# Nanobody replacements against a Burkholderiales COQ10 START domain protein

The surface covered by the nanobody ran along a helix of the target, across neighbouring strands and loops, and onto a helix near the C-terminus. It mixed nonpolar side chains with several arginines. The target was a coenzyme Q-binding protein COQ10 START domain-containing protein from Burkholderiales. All structures were predicted, and the binding outcomes were computed from their interfaces rather than measured.

Target sequence: MSPTRFVLISRWRLHCPAPQVWALLTHLEGWPQWWPHVREVNIIKRSLPGQTGTHAQLTWQTALGYQLTIDALNTRTERHPDGHGEIEGQSNGDLRGHGLWLIDPVSPDVVDVTYRYQVELTRPWMRRFAPVLRGLFAWNHFTVMRAGAIGMARRLRCEVSEIANWRGGTA

Starting nanobody: QVQLAESGGGLVQPGGSLRLSCSASGGIFEYLIMGWYRQAPGKQRELVASIAPGPGSVTNYADSVKGRFTISRDNVEKRVYLEMNNLKPEDTAVYYCNAIEDFTEYWGQGTQVTVSS

Co-folded model of the target and the binder:
Amino acid sequence: MSPTRFVLISRWRLHCPAPQVWALLTHLEGWPQWWPHVREVNIIKRSLPGQTGTHAQLTWQTALGYQLTIDALNTRTERHPDGHGEIEGQSNGDLRGHGLWLIDPVSPDVVDVTYRYQVELTRPWMRRFAPVLRGLFAWNHFTVMRAGAIGMARRLRCEVSEIANWRGGTA
Amino acid sequence: QVQLAESGGGLVQPGGSLRLSCSASGGIFEYLIMGWYRQAPGKQRELVASIAPGPGSVTNYADSVKGRFTISRDNVEKRVYLEMNNLKPEDTAVYYCNAIEDFTEYWGQGTQVTVSS
Repeated sequence: MSPTRFVLISRWRLHCPAPQVWALLTHLEGWPQWWPHVREVNIIKRSLPGQTGTHAQLTWQTALGYQLTIDALNTRTERHPDGHGEIEGQSNGDLRGHGLWLIDPVSPDVVDVTYRYQVELTRPWMRRFAPVLRGLFAWNHFTVMRAGAIGMARRLRCEVSEIANWRGGTA
Repeated sequence: QVQLAESGGGLVQPGGSLRLSCSASGGIFEYLIMGWYRQAPGKQRELVASIAPGPGSVTNYADSVKGRFTISRDNVEKRVYLEMNNLKPEDTAVYYCNAIEDFTEYWGQGTQVTVSS
């Protein structure tokens, strides 16, 4: 796999009902209020009810001292009566890739949240130094994701009992 | 589709109180982020207060209304309320109920609040 490409997976176990997690994730302009690394969200285009295509530009403050600007496009949003759900999107800008959120209720008051990010670096300096800095870039992503889990739990006044992070090894 | 209907607006003297209500239908209330916005003549629409679903219903307030306004939600009746105390002339605006569901946004028709002596 190219040193500029990553498959990054995070899973959070939250002790709260799935609808609350879903509401927080689908309220993009609220992300800076609970996700410390999200500096700004600008809604470029909001889809009509029942449709996909909401487009937002997100400014991320990395744990490494620089910022990333990413355009995110929602391409699929499926919510089931049992609380199971999927949110799919494409990203462009400083990172290019595909993201998938899985919301899996374990019980009425416990939900597993999985985020799979399949991504390529686009910034010339990041691509040039990726062979050496690959581990640091992945570490940053997981640092950001851990802060998101803790921030979400604090916002929802619930407990996070597990945060797991790993790289996907399969293409 | 989510449908929103506001009520409770009116004319009140400075220092007075009003309670706005918004009913929500056509969606699953547990998934809704509910809020109130206002638009004064000649100004842009601004957030007044918002409230998340679930236990401990996290609230967010504009600095200009903190300590005077309280947002609350009733999950049984599927309503959101804005209790406005110590009203000032600058609170005069059309107040809009707002809901977010699944990356999309819904608005009520608005209710006029006028604070005048």

Numbering is sequential along each chain, without an antibody scheme. Each design was built on and compared with the reference, meaning the best design up to that point, initially the starting nanobody.

## Design 1: Pro55 to Ser

Binder Pro55, in CDR2, grazed target Gln20 and Leu156. Its replacement with Ser was predicted to be detrimental to binding, and the reference stayed. The variant had no dependable pose. Since proline restricts the backbone, its loss may have loosened the loop.

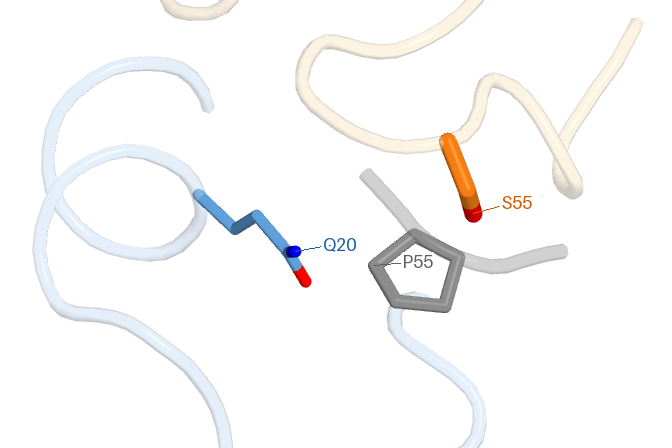
Pro55 to Ser, overlaid on the reference pose near Gln20, with the old side chain gray, the new one orange and target residues blue. In every panel, a dashed line is a polar contact in that particular model; the text goes by what most predictions agree on, which may be fewer bonds.

## Design 2: Ala52 to Ile

Binder Ala52, in CDR2, had no consistent contact with the target. Predicted binding improved with Ile there, and this design became the reference.

Ile52 lightly touched target Leu24, Arg155 and Leu156, suggesting that the larger nonpolar side chain reached surface that alanine could not. Elsewhere, binder Gln1 met target Pro49, binder Val58 met target Arg157, and the binder's Pro53 gained a backbone hydrogen bond to target Gln20.

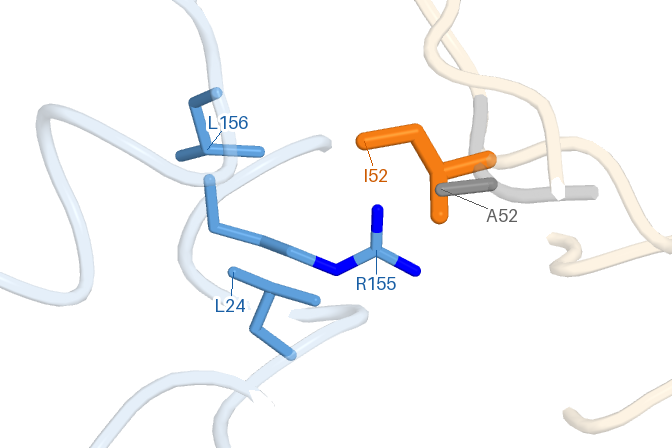
Ala52 to Ile, with target Leu24, Arg155 and Leu156.

## Design 3: Glu101 to Tyr and Asp102 to Asn

Both CDR3 acids formed salt bridges with target Arg79. Binder Asp102 also hydrogen-bonded to target Trp22 and lay against it and Thr77. The bottom line for replacing them with Tyr and Asn was far poorer predicted binding, so neither was kept.

No reliable pose emerged. Leaving Arg79 without either acidic partner was a plausible cause, though the bulk of tyrosine could also have mattered.

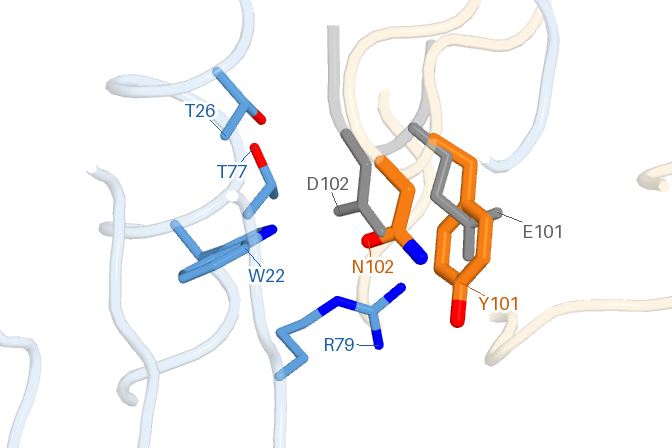
Glu101 to Tyr and Asp102 to Asn, overlaid on the reference pose with target Trp22, Thr26, Thr77 and Arg79.

## Design 4: Ile33 to Val, Val58 to Gly and Glu105 to Thr

Binder Ile33 (CDR1) rested on target Ala23 and His27, and binder Val58 (CDR2) on target Arg155 and Arg157. Binder Glu105 (CDR3) formed a salt bridge with target Arg46 but sat near the like charge of target Glu29. In the variant with Val, Gly and Thr, modelled recognition of the target improved, making it the reference.

Val33 kept the same partners, Gly58 only brushed Arg155, and Thr105 touched Arg46 without a salt bridge. Binder Thr59 gained a backbone hydrogen bond to Arg155 and binder Asn60 reached target Gln33, while backbone hydrogen bonds from binder Pro53 and Phe103 to target Gln20 and Thr26, respectively, disappeared. Less repulsion from Glu29 or a resettled CDR2 may have helped, but no replacement could be credited alone.

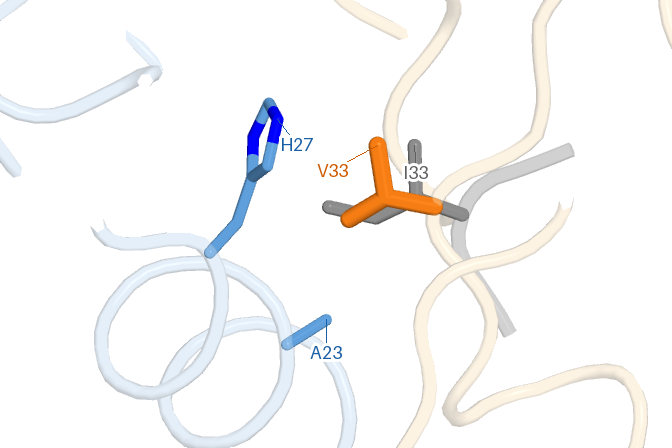
Ile33 to Val, with target Ala23 and His27.

## Design 5: Tyr31 to Phe

Binder Tyr31, in CDR1, lay against target Pro19, Trp22 and Arg79. Introducing Phe sharply lowered predicted affinity, and Tyr was retained.

The complex could not be modelled with confidence. Only a hydroxyl had been removed, which suggested that this group mattered, but the reference contacts showed no hydrogen bond to explain why.

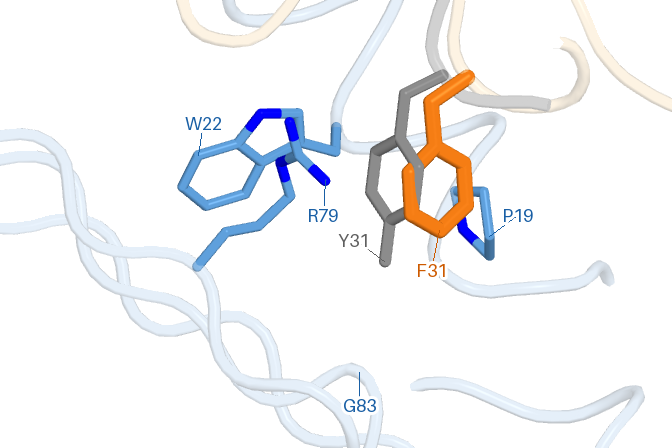
Tyr31 to Phe, overlaid on the reference pose with target Pro19, Trp22, Arg79 and Gly83.

## Design 6: Asp102 to Arg

Binder Asp102 touched target Trp22 and Thr77, with a hydrogen bond to the former and a salt bridge to Arg79. With Arg installed, the nanobody was expected to be a far inferior binder, and the reference stood.

No trustworthy pose was found. A long, positively charged side chain beside Arg79 probably brought both repulsion and crowding.

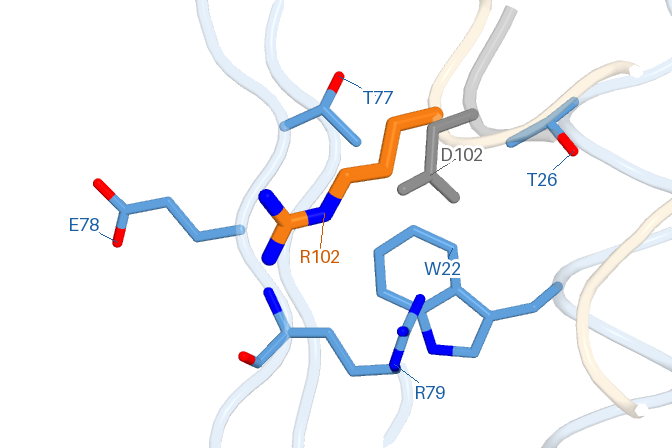
Asp102 to Arg, with target Trp22, Thr26, Thr77 and Arg79.

## Design 7: Pro55 to Met

In the reference, binder Pro55 just grazed target Gln20. Met at this position was predicted to harm binding and was not adopted.

Met55 found no stable partner. Binder Ile52 traded target Leu24 and Arg155 for Leu156, and binder Asp102 lost its packing against target Trp22. New contacts from binder Glu30 to target Pro19 and from the binder's Pro53 backbone to Gln20 evidently did not compensate. As with serine, the result suggested that proline served mainly to shape CDR2.

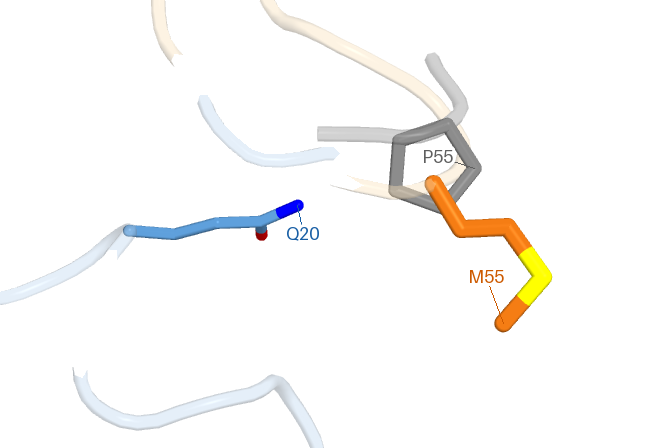
Pro55 to Met, with target Gln20.

## Design 8: Ile52 to Arg and Gly56 to Glu

Binder Ile52 sat against target Leu24 and Arg155, while binder Gly56 skimmed target Arg157. Under the Arg and Glu replacements, computed binding was severely impaired, and both were dropped.

The pose was uncertain. Arg52 would have put a positive charge beside a leucine and another arginine, and Glu56 may have strained a turn suited to glycine. Either could have been responsible.

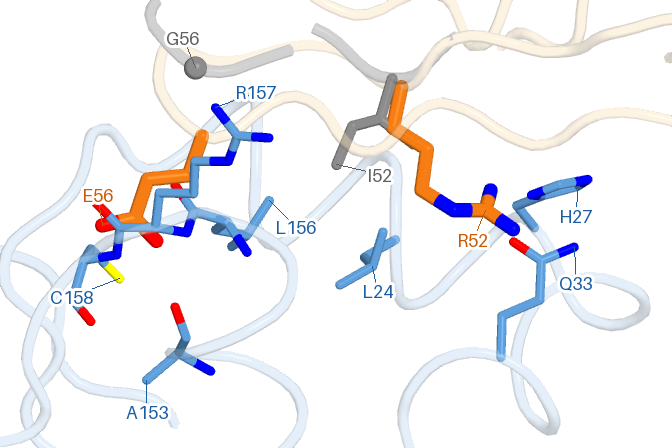
Ile52 to Arg and Gly56 to Glu, overlaid on the reference pose with target residues including Leu24, Leu156 and Arg157.

## Design 9: Asp102 to Leu

Binder Asp102 still held its salt bridge to target Arg79 and its contacts with Trp22 and Thr77. For the replacement with Leu, the prediction came down to improved binding, and this design became the reference.

Leu102 nestled against all three residues and made a backbone hydrogen bond to target Thr26. Binder Phe103 regained its backbone-to-backbone hydrogen bond with Thr26 but left Thr77. The salt bridge was therefore dispensable in the model, perhaps because binder Glu101 already paired with Arg79 and an uncharged neighbour was easier to bury.

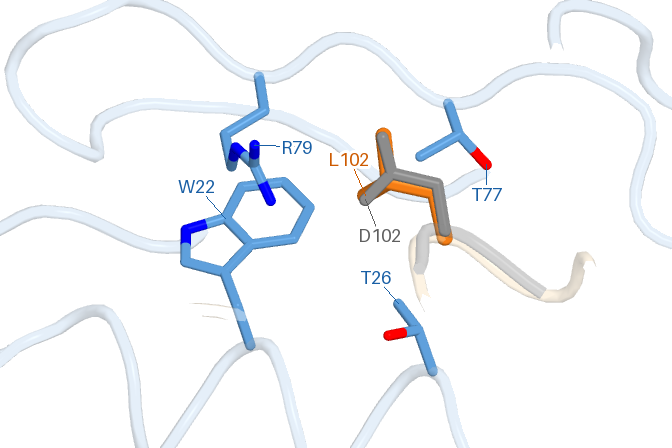
Asp102 to Leu, with target Trp22, Thr26, Thr77 and Arg79.

## Design 10: Glu30 to Asp and Ile100 to His

Binder Glu30 (CDR1) touched target Pro19, and binder Ile100 (CDR3) touched target His27. In the variant with Asp and His, predicted recognition surpassed that of the reference, and both replacements were carried forward.

Each new residue kept its predecessor's partner, while binder Leu102 lost touch with target Thr77. These contacts did not explain the gain or reveal which replacement produced it.

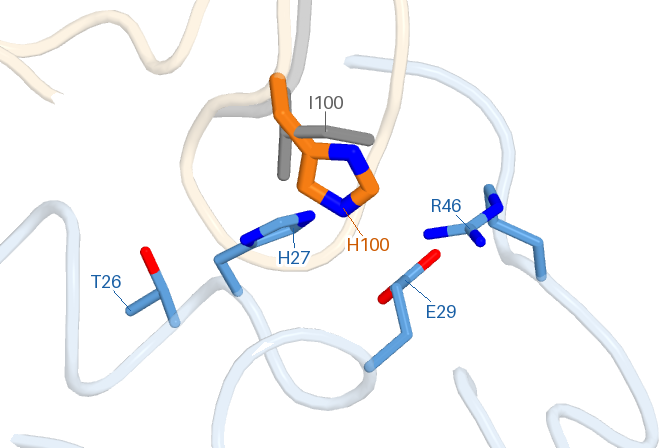
Ile100 to His, with target Thr26, His27, Glu29 and Arg46.

## Design 11: Phe103 to Glu

Binder Phe103, in CDR3, sat among target Thr26, Leu28, Thr54, Asn74 and Ile87, with backbone hydrogen bonds to Thr26 and Thr54. Introducing Glu greatly reduced the expected affinity, so Phe remained.

The variant could not be placed reliably on the target. Glutamate probably failed to fill this uncharged, partly hydrophobic site and would have been costly to strip of water.

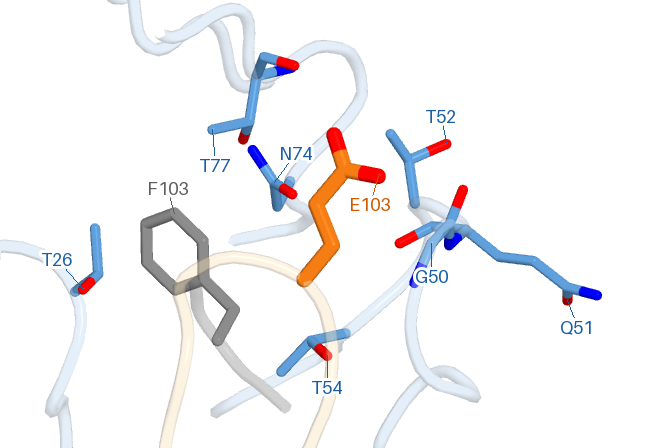
Phe103 to Glu, overlaid on the reference pose with target residues including Thr26, Thr54, Asn74 and Thr77.

## Design 12: Ile52 to Gly

Binder Ile52 leaned on target Leu24 and Arg155. With Gly in its place, the nanobody was predicted to bind far more poorly, and the reference was unchanged.

Gly52 made no lasting contact. Together with the earlier gain over alanine, this suggested that the position needed nonpolar bulk, although glycine may also have made the loop too flexible.

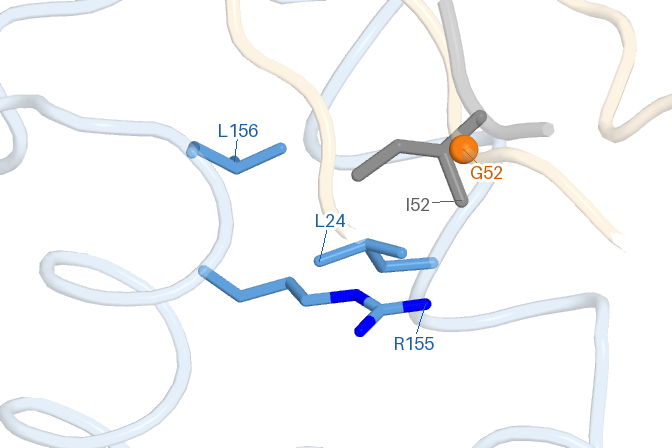
Ile52 to Gly, with target Leu24, Arg155 and Leu156.

## Design 13: Val33 to His and His100 to Tyr

Binder Val33 and His100 both touched target His27, and Val33 also touched target Ala23. Replacing them with His and Tyr, respectively, was predicted to be strongly detrimental, and neither was kept.

Both new rings contacted His27, and His33 hydrogen-bonded to it but lost Ala23. Binder Asn60 left target Gln33, binder Pro53 swapped packing for a backbone hydrogen bond at target Gln20, and binder Phe103 reached target Thr77. Enlarging both side chains may have crowded His27, though their effects were not separated.

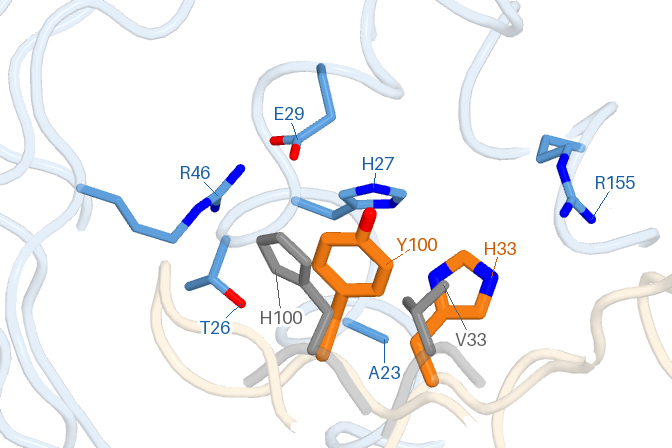
Val33 to His and His100 to Tyr, with target residues including Ala23, Thr26 and His27.

## Design 14: Leu102 to Gly

Binder Leu102 lay against target Trp22 and Arg79, with a backbone hydrogen bond to Thr26. Modelled binding was impaired with Gly, so Leu stayed.

Gly102 preserved that bond but lost the packing. Binder Phe103 lost its backbone bond to Thr26, while binder Thr105 gained a hydrogen bond to target Arg46. A side chain here probably helped to cover Trp22 and steady the loop.

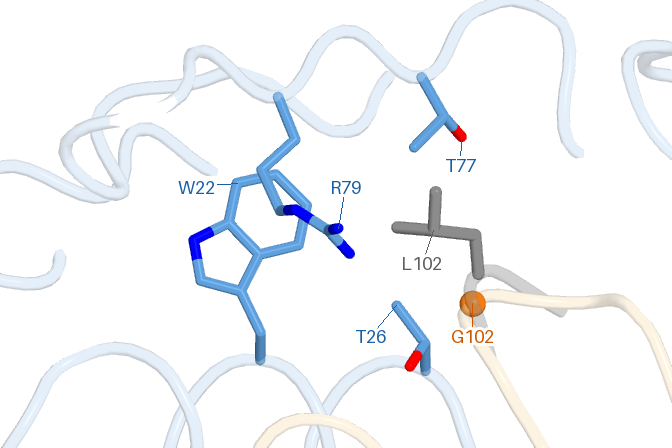
Leu102 to Gly, with target Trp22, Thr26, Thr77 and Arg79.

## Design 15: Gly56 to Ser, Gly58 to Arg and Thr59 to Pro

In CDR2, binder Gly56 brushed target Arg157, and binder Gly58 and Thr59 brushed target Arg155. The net prediction for Ser, Arg and Pro at these positions was much poorer binding, and the reference held.

Ser56 packed against Arg157, and Pro59 had no consistent contact. Arg58 made a backbone hydrogen bond to Arg155 but brought a like charge close to it. Repulsion or a more constrained backbone could each have contributed.

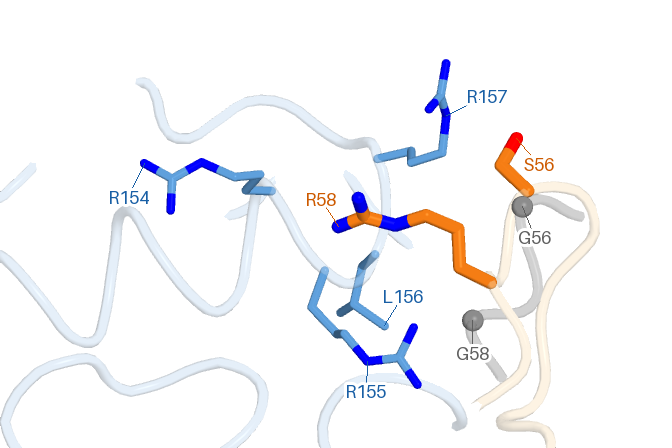
Gly56 to Ser and Gly58 to Arg, with target Arg154, Arg155, Leu156 and Arg157.

## Design 16: Tyr31 to Trp

Binder Tyr31 rested on target Pro19, Trp22 and Arg79. In the Trp variant, computed recognition was far poorer than in the reference, and Tyr was kept.

Trp31 retained those partners and added target Ala18 and Gly83. Binder Pro53 shifted its packing from target Gln20 to Pro19, and both it and binder Pro55 made backbone hydrogen bonds to Gln20. However, binder Val33 lost target His27, and binder Phe103 lost its backbone bond to target Thr26. The larger ring may have displaced the other loops, and like phenylalanine it lacked tyrosine's hydroxyl.

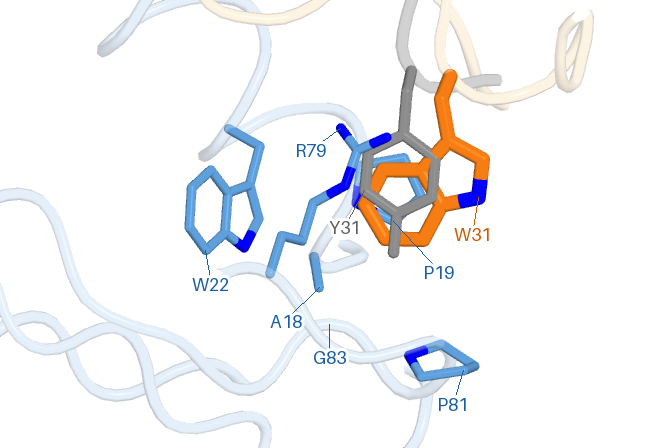
Tyr31 to Trp, with target residues including Ala18, Pro19, Trp22, Arg79 and Gly83.

## Design 17: Leu102 to Ser

Binder Leu102 covered target Trp22 and Arg79 and bonded through its backbone to Thr26. Introducing Ser left predicted affinity about the same, and the reference kept Leu.

Ser102 retained the Thr26 bond and the packing against Trp22, and hydrogen-bonded to both Trp22 and Arg79. Binder Phe103 also reached target Thr77. Polar contacts apparently made up for the lost bulk, so the position did not seem to require a hydrophobic residue.

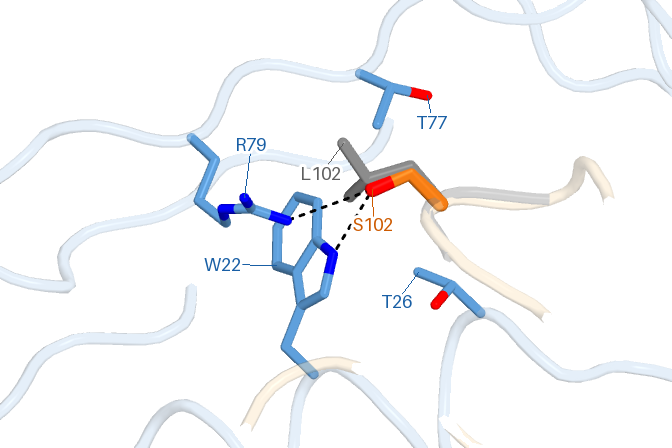
Leu102 to Ser, with target Trp22, Thr26, Thr77 and Arg79.

## The resulting nanobody

The best overall was design 10, which was predicted to bind far better than the starting nanobody and had a confidently modelled interface. It carried Glu30 to Asp, Ile33 to Val, Ala52 to Ile, Val58 to Gly, Ile100 to His, Asp102 to Leu and Glu105 to Thr.

Final nanobody: QVQLAESGGGLVQPGGSLRLSCSASGGIFDYLVMGWYRQAPGKQRELVASIIPGPGSGTNYADSVKGRFTISRDNVEKRVYLEMNNLKPEDTAVYYCNAHELFTTYWGQGTQVTVSS

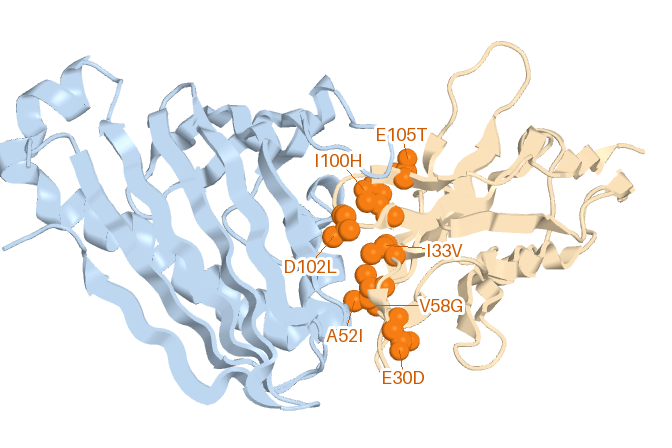
The whole final complex, with the target pale blue, the binder pale orange and the side chains that differ from the start shown as orange spheres.

## What the predictions favored on this surface

The predictions favored an interface carried by binder Phe103 in the site lined by target Leu28 and Ile87, binder Tyr31 against target Pro19, Trp22 and Arg79, and nonpolar binder Ile52 against target Leu24 and Arg155. Binder position 102 did best with uncharged Leu or Ser against target Trp22. Beside it, binder Glu101 kept its salt bridge to Arg79, though it was never replaced alone. Binder Pro55 was preferred despite little contact, and binder Val33 and His100 suited target His27 as parts of combined replacements.

The predictions disfavored an acid at binder position 103, other aromatic rings at 31, glycine at 52 or 102, and enlarging 33 and 100 together. Every design that added an arginine near target Arg79 or Arg155 fared far worse, although only the replacement at 102 was tested alone.